Mutating a minibinder against a Novosphingobium ferredoxin subunit

The target is the non-heme iron oxygenase ferredoxin subunit from an unclassified Novosphingobium.

Target sequence: MKGWQRIAETSAVSDGRPFSGTIGGIKIGVFEVNGEYFAIDNVCTHAFALLTNGFQEGCLVECPLHAGFFDVKTGKAQGGIVDKDVRVYPVKVEGGWIFVDVARQA

Starting binder sequence: DPEIAALKAERRQLVRETSEELAAEFERRVAEAGGPSEEEYARLEAEHYDTLDARLAAIKQENDRKVDEVEARNQ

Predicted structure:
């Protein structure tokens, strides 16, 4: 599995309880939506805050500092105060573990 | 439930206040370093996010405990 890095067990990630990790110096947030897992840049593009510290409801996460919203499936900023998207990374699940490929974009 | 709504609002307020405090502290540390190298800035930034995660996790844990207590009473 070249390029794939193990980041968390699936048991560590659930709706409303995302996982904050680091791969190669990159802060990554892993979110679960309806049984699927998504990995995005965890640093809010608006402020010095981490999205996994915010408030998740379904596929949307609210930044804890400035109430900006991002879609965790696509990385898209939802307008308003935040207008710069976060990067999304490929994810796969194998043997109960979540892997992320930080060398490629999803 | 008005008790759960109040606890959610309390968590939002505490998270915002703590995030603002720590962001201001990070900015102050960078300024005190007087133009830190790339490596020193990365270290300060990593410490900031580690501190943020620890502090906000503690807020969430205590808030979750209170929410669980209210839900148990309402059964």
């Amino acid at each position: 599995m070249k390029g794939w890095q193990r980041i968390a067990e699936t048991s560590a990630v659930s709706d409303g309880r995302p996982f904050s990790g680091t791969i190669g110096g990159i802060k990554i947030g892993v979110f679960e939506v309806n049984g699927e897992y998504f990995a995005i840049d965890n640093v809010c593009t608006h402020a010095f805050a981490l999205l996994t510290n915010g408030f998740q409801e379904g596929c949307l996460v609210e930044c804890p500092l400035h109430a900006g919203f991002f879609d965790v499936k696509t990385g898209k900023a939802q307008g308003g105060i935040v207008d710069k998207d976060v990067r999304v990374y490929p994810v796969k699940v194998e043997g109960g573990w979540i892997f992320v490929d930080v060398a490629r974009q999803a | 439930d008005p008790e759960i709504a109040a606890l959610k609002a309390e968590r939002r307020q505490l998270v915002r206040e703590t995030s603002e405090e720590l962001a201001a502290e990070f900015e102050r540390r960078v300024a005190e370093a007087g133009g830190p190298s790339e490596e020193e800035y990365a270290r300060l930034e990593a410490e900031h996010y580690d501190t943020l995660d620890a502090r906000l996790a503690a807020i969430k844990q205590e808030n979750d405990r209170k929410v669980d207590e209210v839900e148990a009473r309402n059964q």

Nothing here is measured experimentally; all structures and effects on binding are computational predictions.

The binder's Arg12, on its first helix, rests against the target's Phe55 and forms a salt bridge with its Glu62. If we swap in Arg12Leu, does the binder hold onto the target any differently?

Prediction: Yes, it loses hold, and the starting design remains the running best. No reliable binding arrangement emerges, so the new contacts are unknown. Leucine cannot form a salt bridge, which may explain the loss.

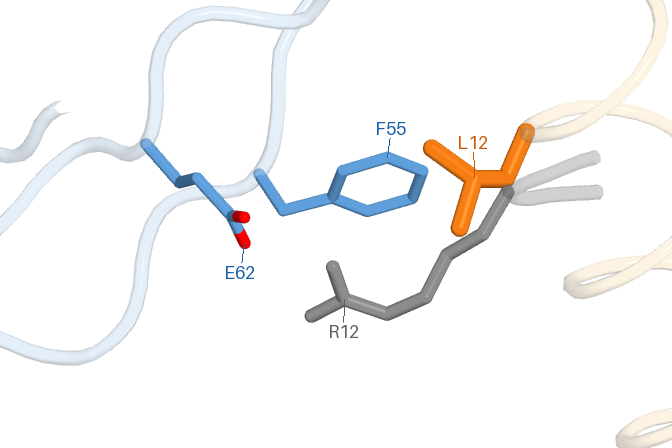
Arg12Leu beside the target's Phe55 and Glu62, with the old side chain gray, the new one orange and target residues blue. Each close-up shows one of several predicted models, with close polar atoms joined by dashes; only those that persist from model to model count as bonds in the text.

Tyr41, on the binder's second helix, only grazes the target's Phe48. Should Tyr41Phe be considered a downgrade from the running best?

Prediction: No, an upgrade, and it is carried forward. Phe41 settles against the target's Phe48, as does the binder's Glu45, while some first-helix contacts change. Removing the hydroxyl probably lets the ring sit more comfortably against a nonpolar neighbor.

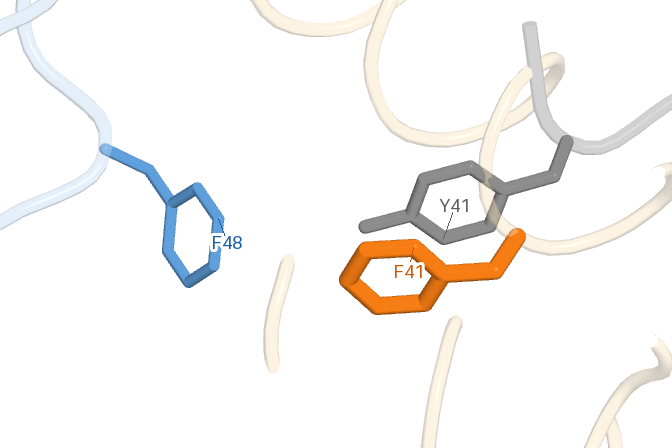
Tyr41Phe beside the target's Phe48.

In the running best, Asp53 on the second helix hydrogen-bonds to the target's Ser20. True or false: Asp53Phe would cost the binder some of its binding.

Prediction: False; it gains binding, and the mutation is kept. The ring lies against the target's Lys27, Phe48, Ala49 and Leu50, and the residue makes a backbone hydrogen bond with the target's Asn53. The binder shifts, bringing its Leu56 onto the target's Pro64. Contact with this largely nonpolar loop may suit the site better than a charge, though the shift could also contribute.

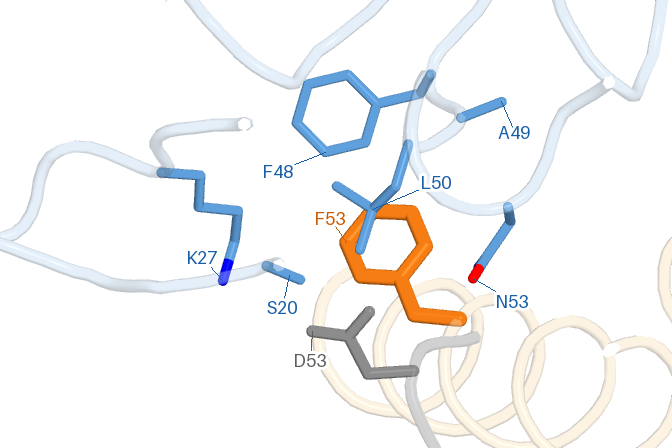
Asp53Phe among the target's Ser20, Lys27, Phe48, Ala49, Leu50 and Asn53.

Arg11, on the first helix, hydrogen-bonds to the backbone of the target's Asn53 and Gly54 and leans on its Phe55. Is binding preserved, improved or reduced following Arg11His?

Prediction: Reduced, so Arg11 stays. Histidine still touches the target's Phe55 but loses the hydrogen bonds, probably because it is too short to reach that backbone.

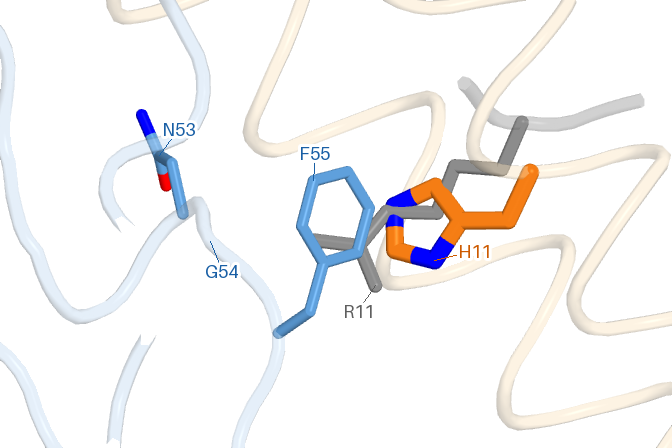
Arg11His near the target's Asn53, Gly54 and Phe55.

Asp68, late in the second helix, forms a salt bridge with the target's Arg17. Is my colleague right that the Asp68Tyr variant binds more poorly than the running best?

Prediction: Yes, much more poorly, and the mutation is dropped. Tyrosine lies against the target's Arg17 and hydrogen-bonds to it, but these neutral contacts apparently cannot replace the attraction between opposite charges.

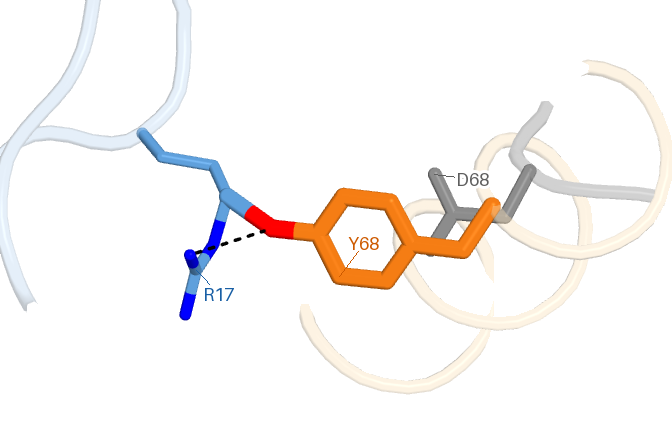
Asp68Tyr beside the target's Arg17.

Leu56, midway along the second helix, nestles against the target's Asn53 and Pro64. If we swap in Leu56Gln, does the binder's hold change?

Prediction: Yes, it weakens greatly, so Leu56 stays. Glutamine still touches the target's Asn53 and adds a hydrogen bond to it, but leaves Pro64. A polar amide is probably a poor substitute for leucine against the nonpolar proline ring.

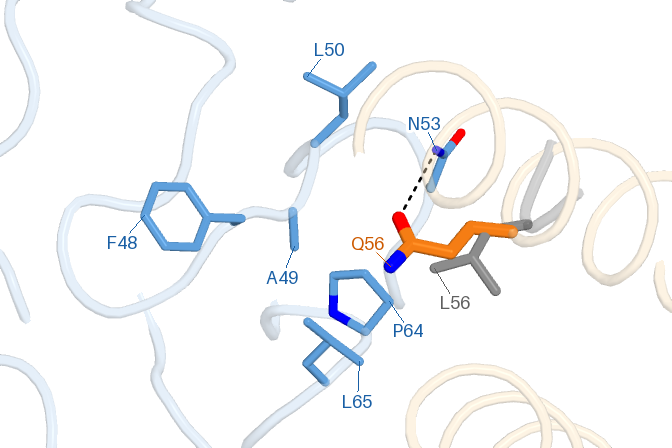
Leu56Gln near the target's Asn53, Pro64 and Leu65.

The binder's Arg11 reaches the target's backbone at Asn53 and Gly54 while touching Phe55. We would like to know whether Arg11Phe is a downgrade.

Prediction: Yes, a downgrade, and it is set aside. The new ring meets the target's Phe55 and Pro64, while the binder's Val15 loses contact with that proline. Phenylalanine's side chain cannot donate hydrogen bonds, and the added packing does not seem to compensate.

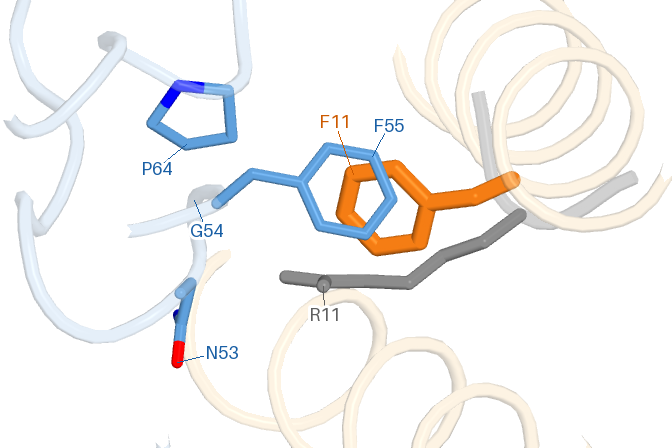
Arg11Phe with the target's Asn53, Gly54, Phe55 and Pro64.

The binder's Asp68 pairs with the target's Arg17. True or false: Asp68Lys would cost some binding.

Prediction: True, a great deal is lost, and the running best stands. Lysine puts a positive charge against the target's arginine, and the binder's Asp64 also loses its salt bridge to that residue. Trading attraction for repulsion is the likely cause.

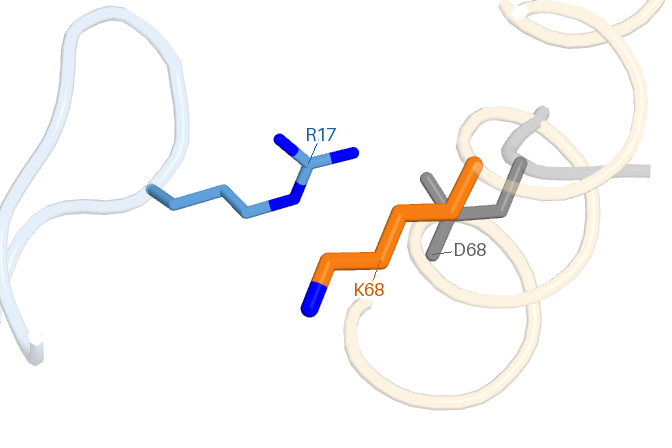
Asp68Lys beside the target's Arg17.

Asp68Glu lengthens the binder side chain in that same salt bridge while keeping its charge. Is binding preserved, improved or reduced?

Prediction: Reduced, though less than with tyrosine or lysine, and Asp68 stays. Glutamate still pairs with the target's Arg17, but the binder's Asp64 loses contact with it. The extra length may disturb the geometry that lets both acids share the arginine.

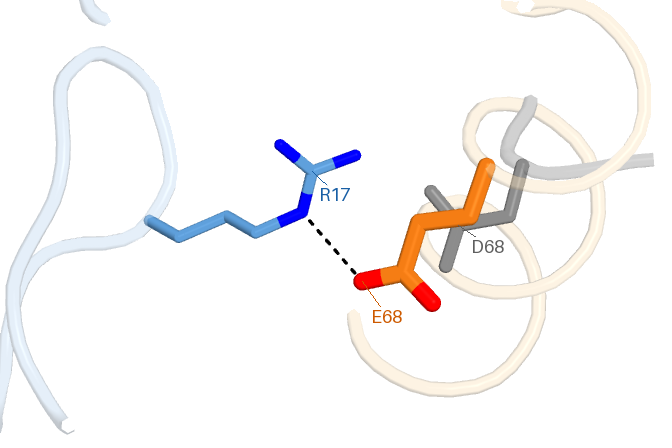
Asp68Glu beside the target's Arg17.

Asp64, a helical turn before the binder's Asp68, touches the target's Arg17 and forms a salt bridge with it. My colleague thinks the Asp64Trp variant binds more poorly. Is that true?

Prediction: No, it binds more strongly and becomes the running best. Tryptophan covers the target's Arg17 and Pro18, with a backbone hydrogen bond to Arg17. The binder's Lys60 moves away from that arginine's like charge and hydrogen-bonds to the target's Thr52 backbone and Asn53. The broad ring and the relocated lysine plausibly outweigh the lost salt bridge, especially with Asp68 still supplying a negative charge.

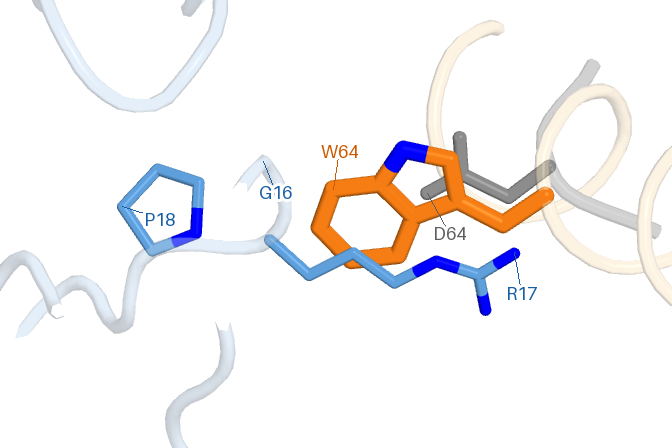
Asp64Trp beside the target's Gly16, Arg17 and Pro18.

Val15, on the first helix, sits against the target's Phe55 and Pro64. With Val15Arg, does the binder hold on any differently?

Prediction: Yes, it holds far less well, so Val15 stays. The variant has no dependable placement on the target, leaving no contacts to interpret. A long, charged side chain may simply not fit where a small hydrophobic one does.

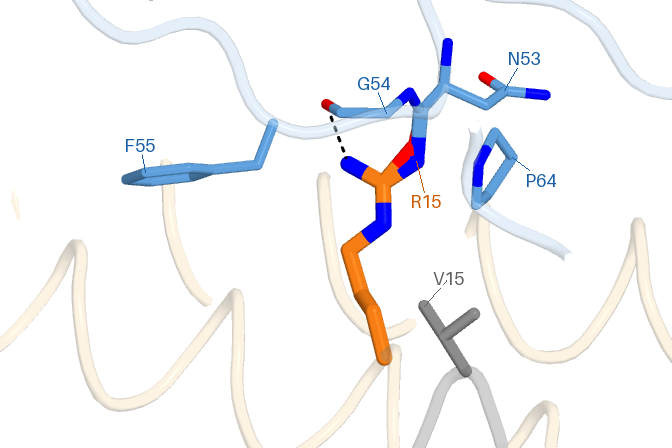
Val15Arg near the target's Asn53, Gly54, Phe55 and Pro64.

The binder's Arg11 still links to the target's Asn53 and Gly54 backbone and rests on its Phe55. Should Arg11Leu count as a downgrade?

Prediction: Yes, a downgrade, and it is not kept. Leucine finds no lasting contact, the binder shifts, and its Phe53 leaves the target's Phe48, Ala49 and Leu50. This suggests that Arg11 helps position the whole binder.

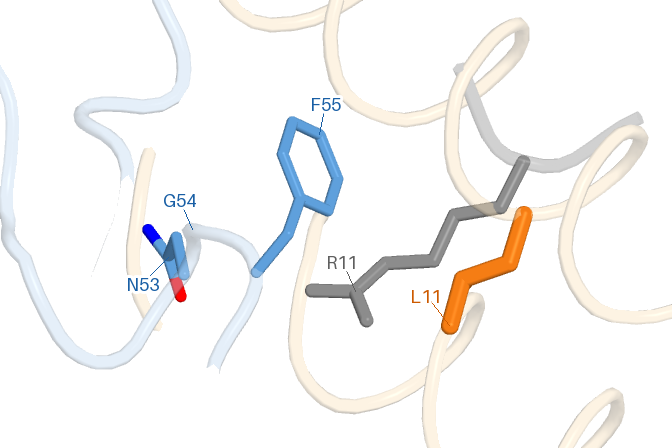
Arg11Leu near the target's Asn53, Gly54 and Phe55.

The binder's Arg12 touches the target's Phe55 and pairs with its Glu62. True or false: Arg12Glu would cost some binding.

Prediction: True, the loss is large, and Arg12 stays. Glutamate keeps contact with the target's Phe55 but cannot pair with Glu62. The binder moves, and its Arg11 loses its grip. Together with the leucine result, this points to a need for positive charge here.

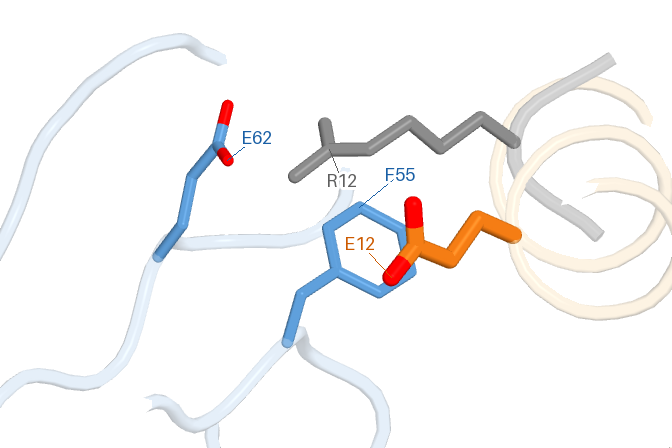
Arg12Glu beside the target's Phe55 and Glu62.

Arg11Glu reverses the charge of the binder residue that meets the target's Asn53, Gly54 and Phe55. Is binding preserved, improved or reduced?

Prediction: Reduced, leaving the running best unchanged. Glutamate retains only the contact with the target's Phe55, and the binder's Trp64 slips off the target's Pro18. Every replacement tried at position 11 gives up the hydrogen bonds to the target's backbone, the likely shared weakness.

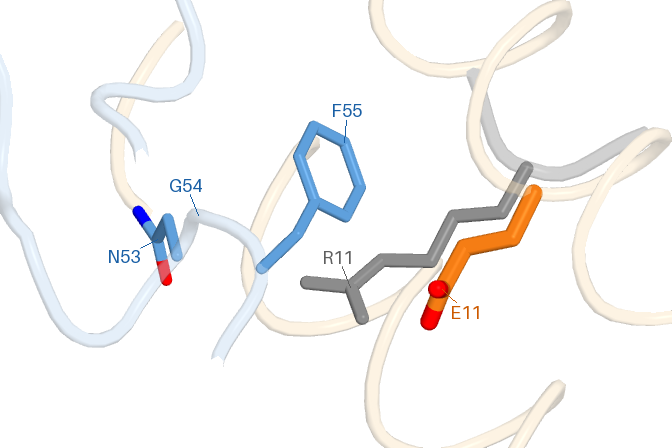
Arg11Glu near the target's Asn53, Gly54 and Phe55.

The binder's Leu56 spans the target's Asn53 and Pro64. Is it true, as my colleague thinks, that the Leu56Met variant binds more poorly?

Prediction: Yes, your colleague's view matches the model, and Leu56 stays. Methionine touches the target's Asn53 but misses Pro64. Since it is also hydrophobic, leucine's branched shape appears to matter too.

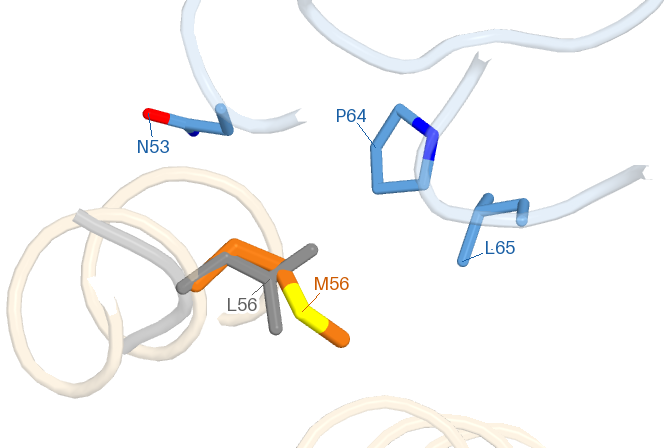
Leu56Met near the target's Asn53, Pro64 and Leu65.

Leu56Ser puts a small polar side chain in that same spot against the target's Asn53 and Pro64. Does the binder's hold change?

Prediction: Yes, it loosens, and the mutation is discarded. Serine hydrogen-bonds to the target's Asn53, but the binder shifts and its Arg11 disengages. Glutamine, methionine and serine all lose the target's Pro64, a plausible common cause, though the contacts do not explain why glutamine fares worst.

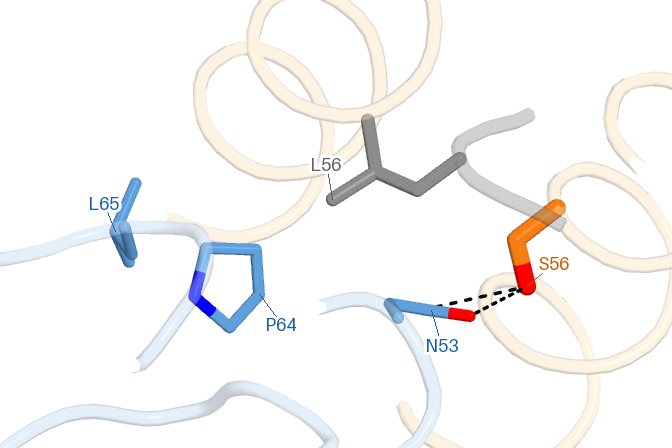
Leu56Ser near the target's Asn53, Pro64 and Leu65.

The binder's Phe53 now lies on the target's Phe48, Ala49 and Leu50, with a backbone hydrogen bond to the target's Asn53. Should Phe53Asn be considered a downgrade?

Prediction: No, an upgrade, and it is kept. Asparagine retains that bond and the contact with the target's Ala49 and Leu50, and adds hydrogen bonds to the backbone of its Phe48 and Leu50. The binder's Tyr49 also reaches the target's Ala47. A neutral amide probably satisfies the loop's backbone in a way neither aspartate nor phenylalanine does.

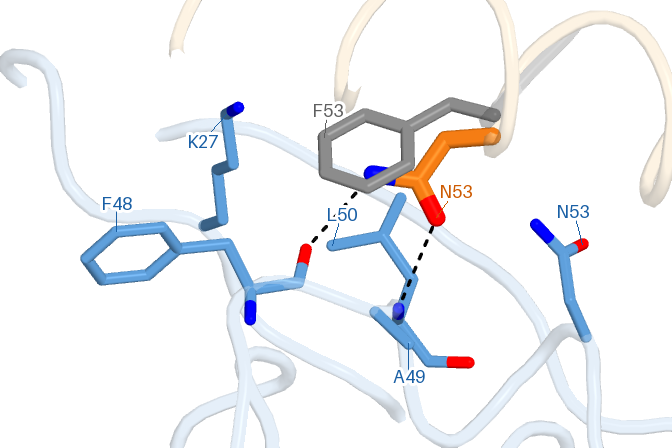
Phe53Asn among the target's Lys27, Phe48, Ala49, Leu50 and Asn53.

The best design overall carries Tyr41Phe, Asp53Asn (by way of phenylalanine) and Asp64Trp. It is predicted to bind far better than the starting design, with a confidently modelled interface.

Final binder sequence: DPEIAALKAERRQLVRETSEELAAEFERRVAEAGGPSEEEFARLEAEHYDTLNARLAAIKQENWRKVDEVEARNQ

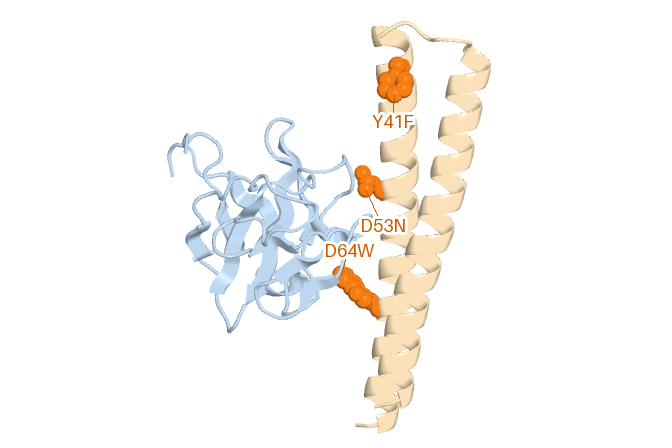
The final complex, with the target pale blue, the binder pale orange and side chains that differ from the start as orange spheres.

What, then, does this target want from a binder? On the first helix, the predictions favor arginine at 11 to reach the backbone of the target's Asn53 and Gly54, arginine at 12 to pair with its Glu62, and a compact valine at 15 against its Phe55 and Pro64.

On the second helix, they favor asparagine at 53 for the backbone of the target's Phe48 and Leu50, leucine at 56 for its Pro64, tryptophan at 64 over its Arg17 and Pro18, and a short acid, aspartate, at 68 for its Arg17. Phenylalanine is preferred to tyrosine at 41, although in the final model the binder's Glu45 and Tyr49 are the residues resting on the target's Phe48.

The predictions argue most strongly against a negative charge at binder position 12, a long charged side chain at 15, glutamine at 56 and loss of the acid at 68. Even conservative swaps, such as methionine at 56 or glutamate at 68, lower predicted binding, so length and shape appear to count alongside charge and hydrophobicity.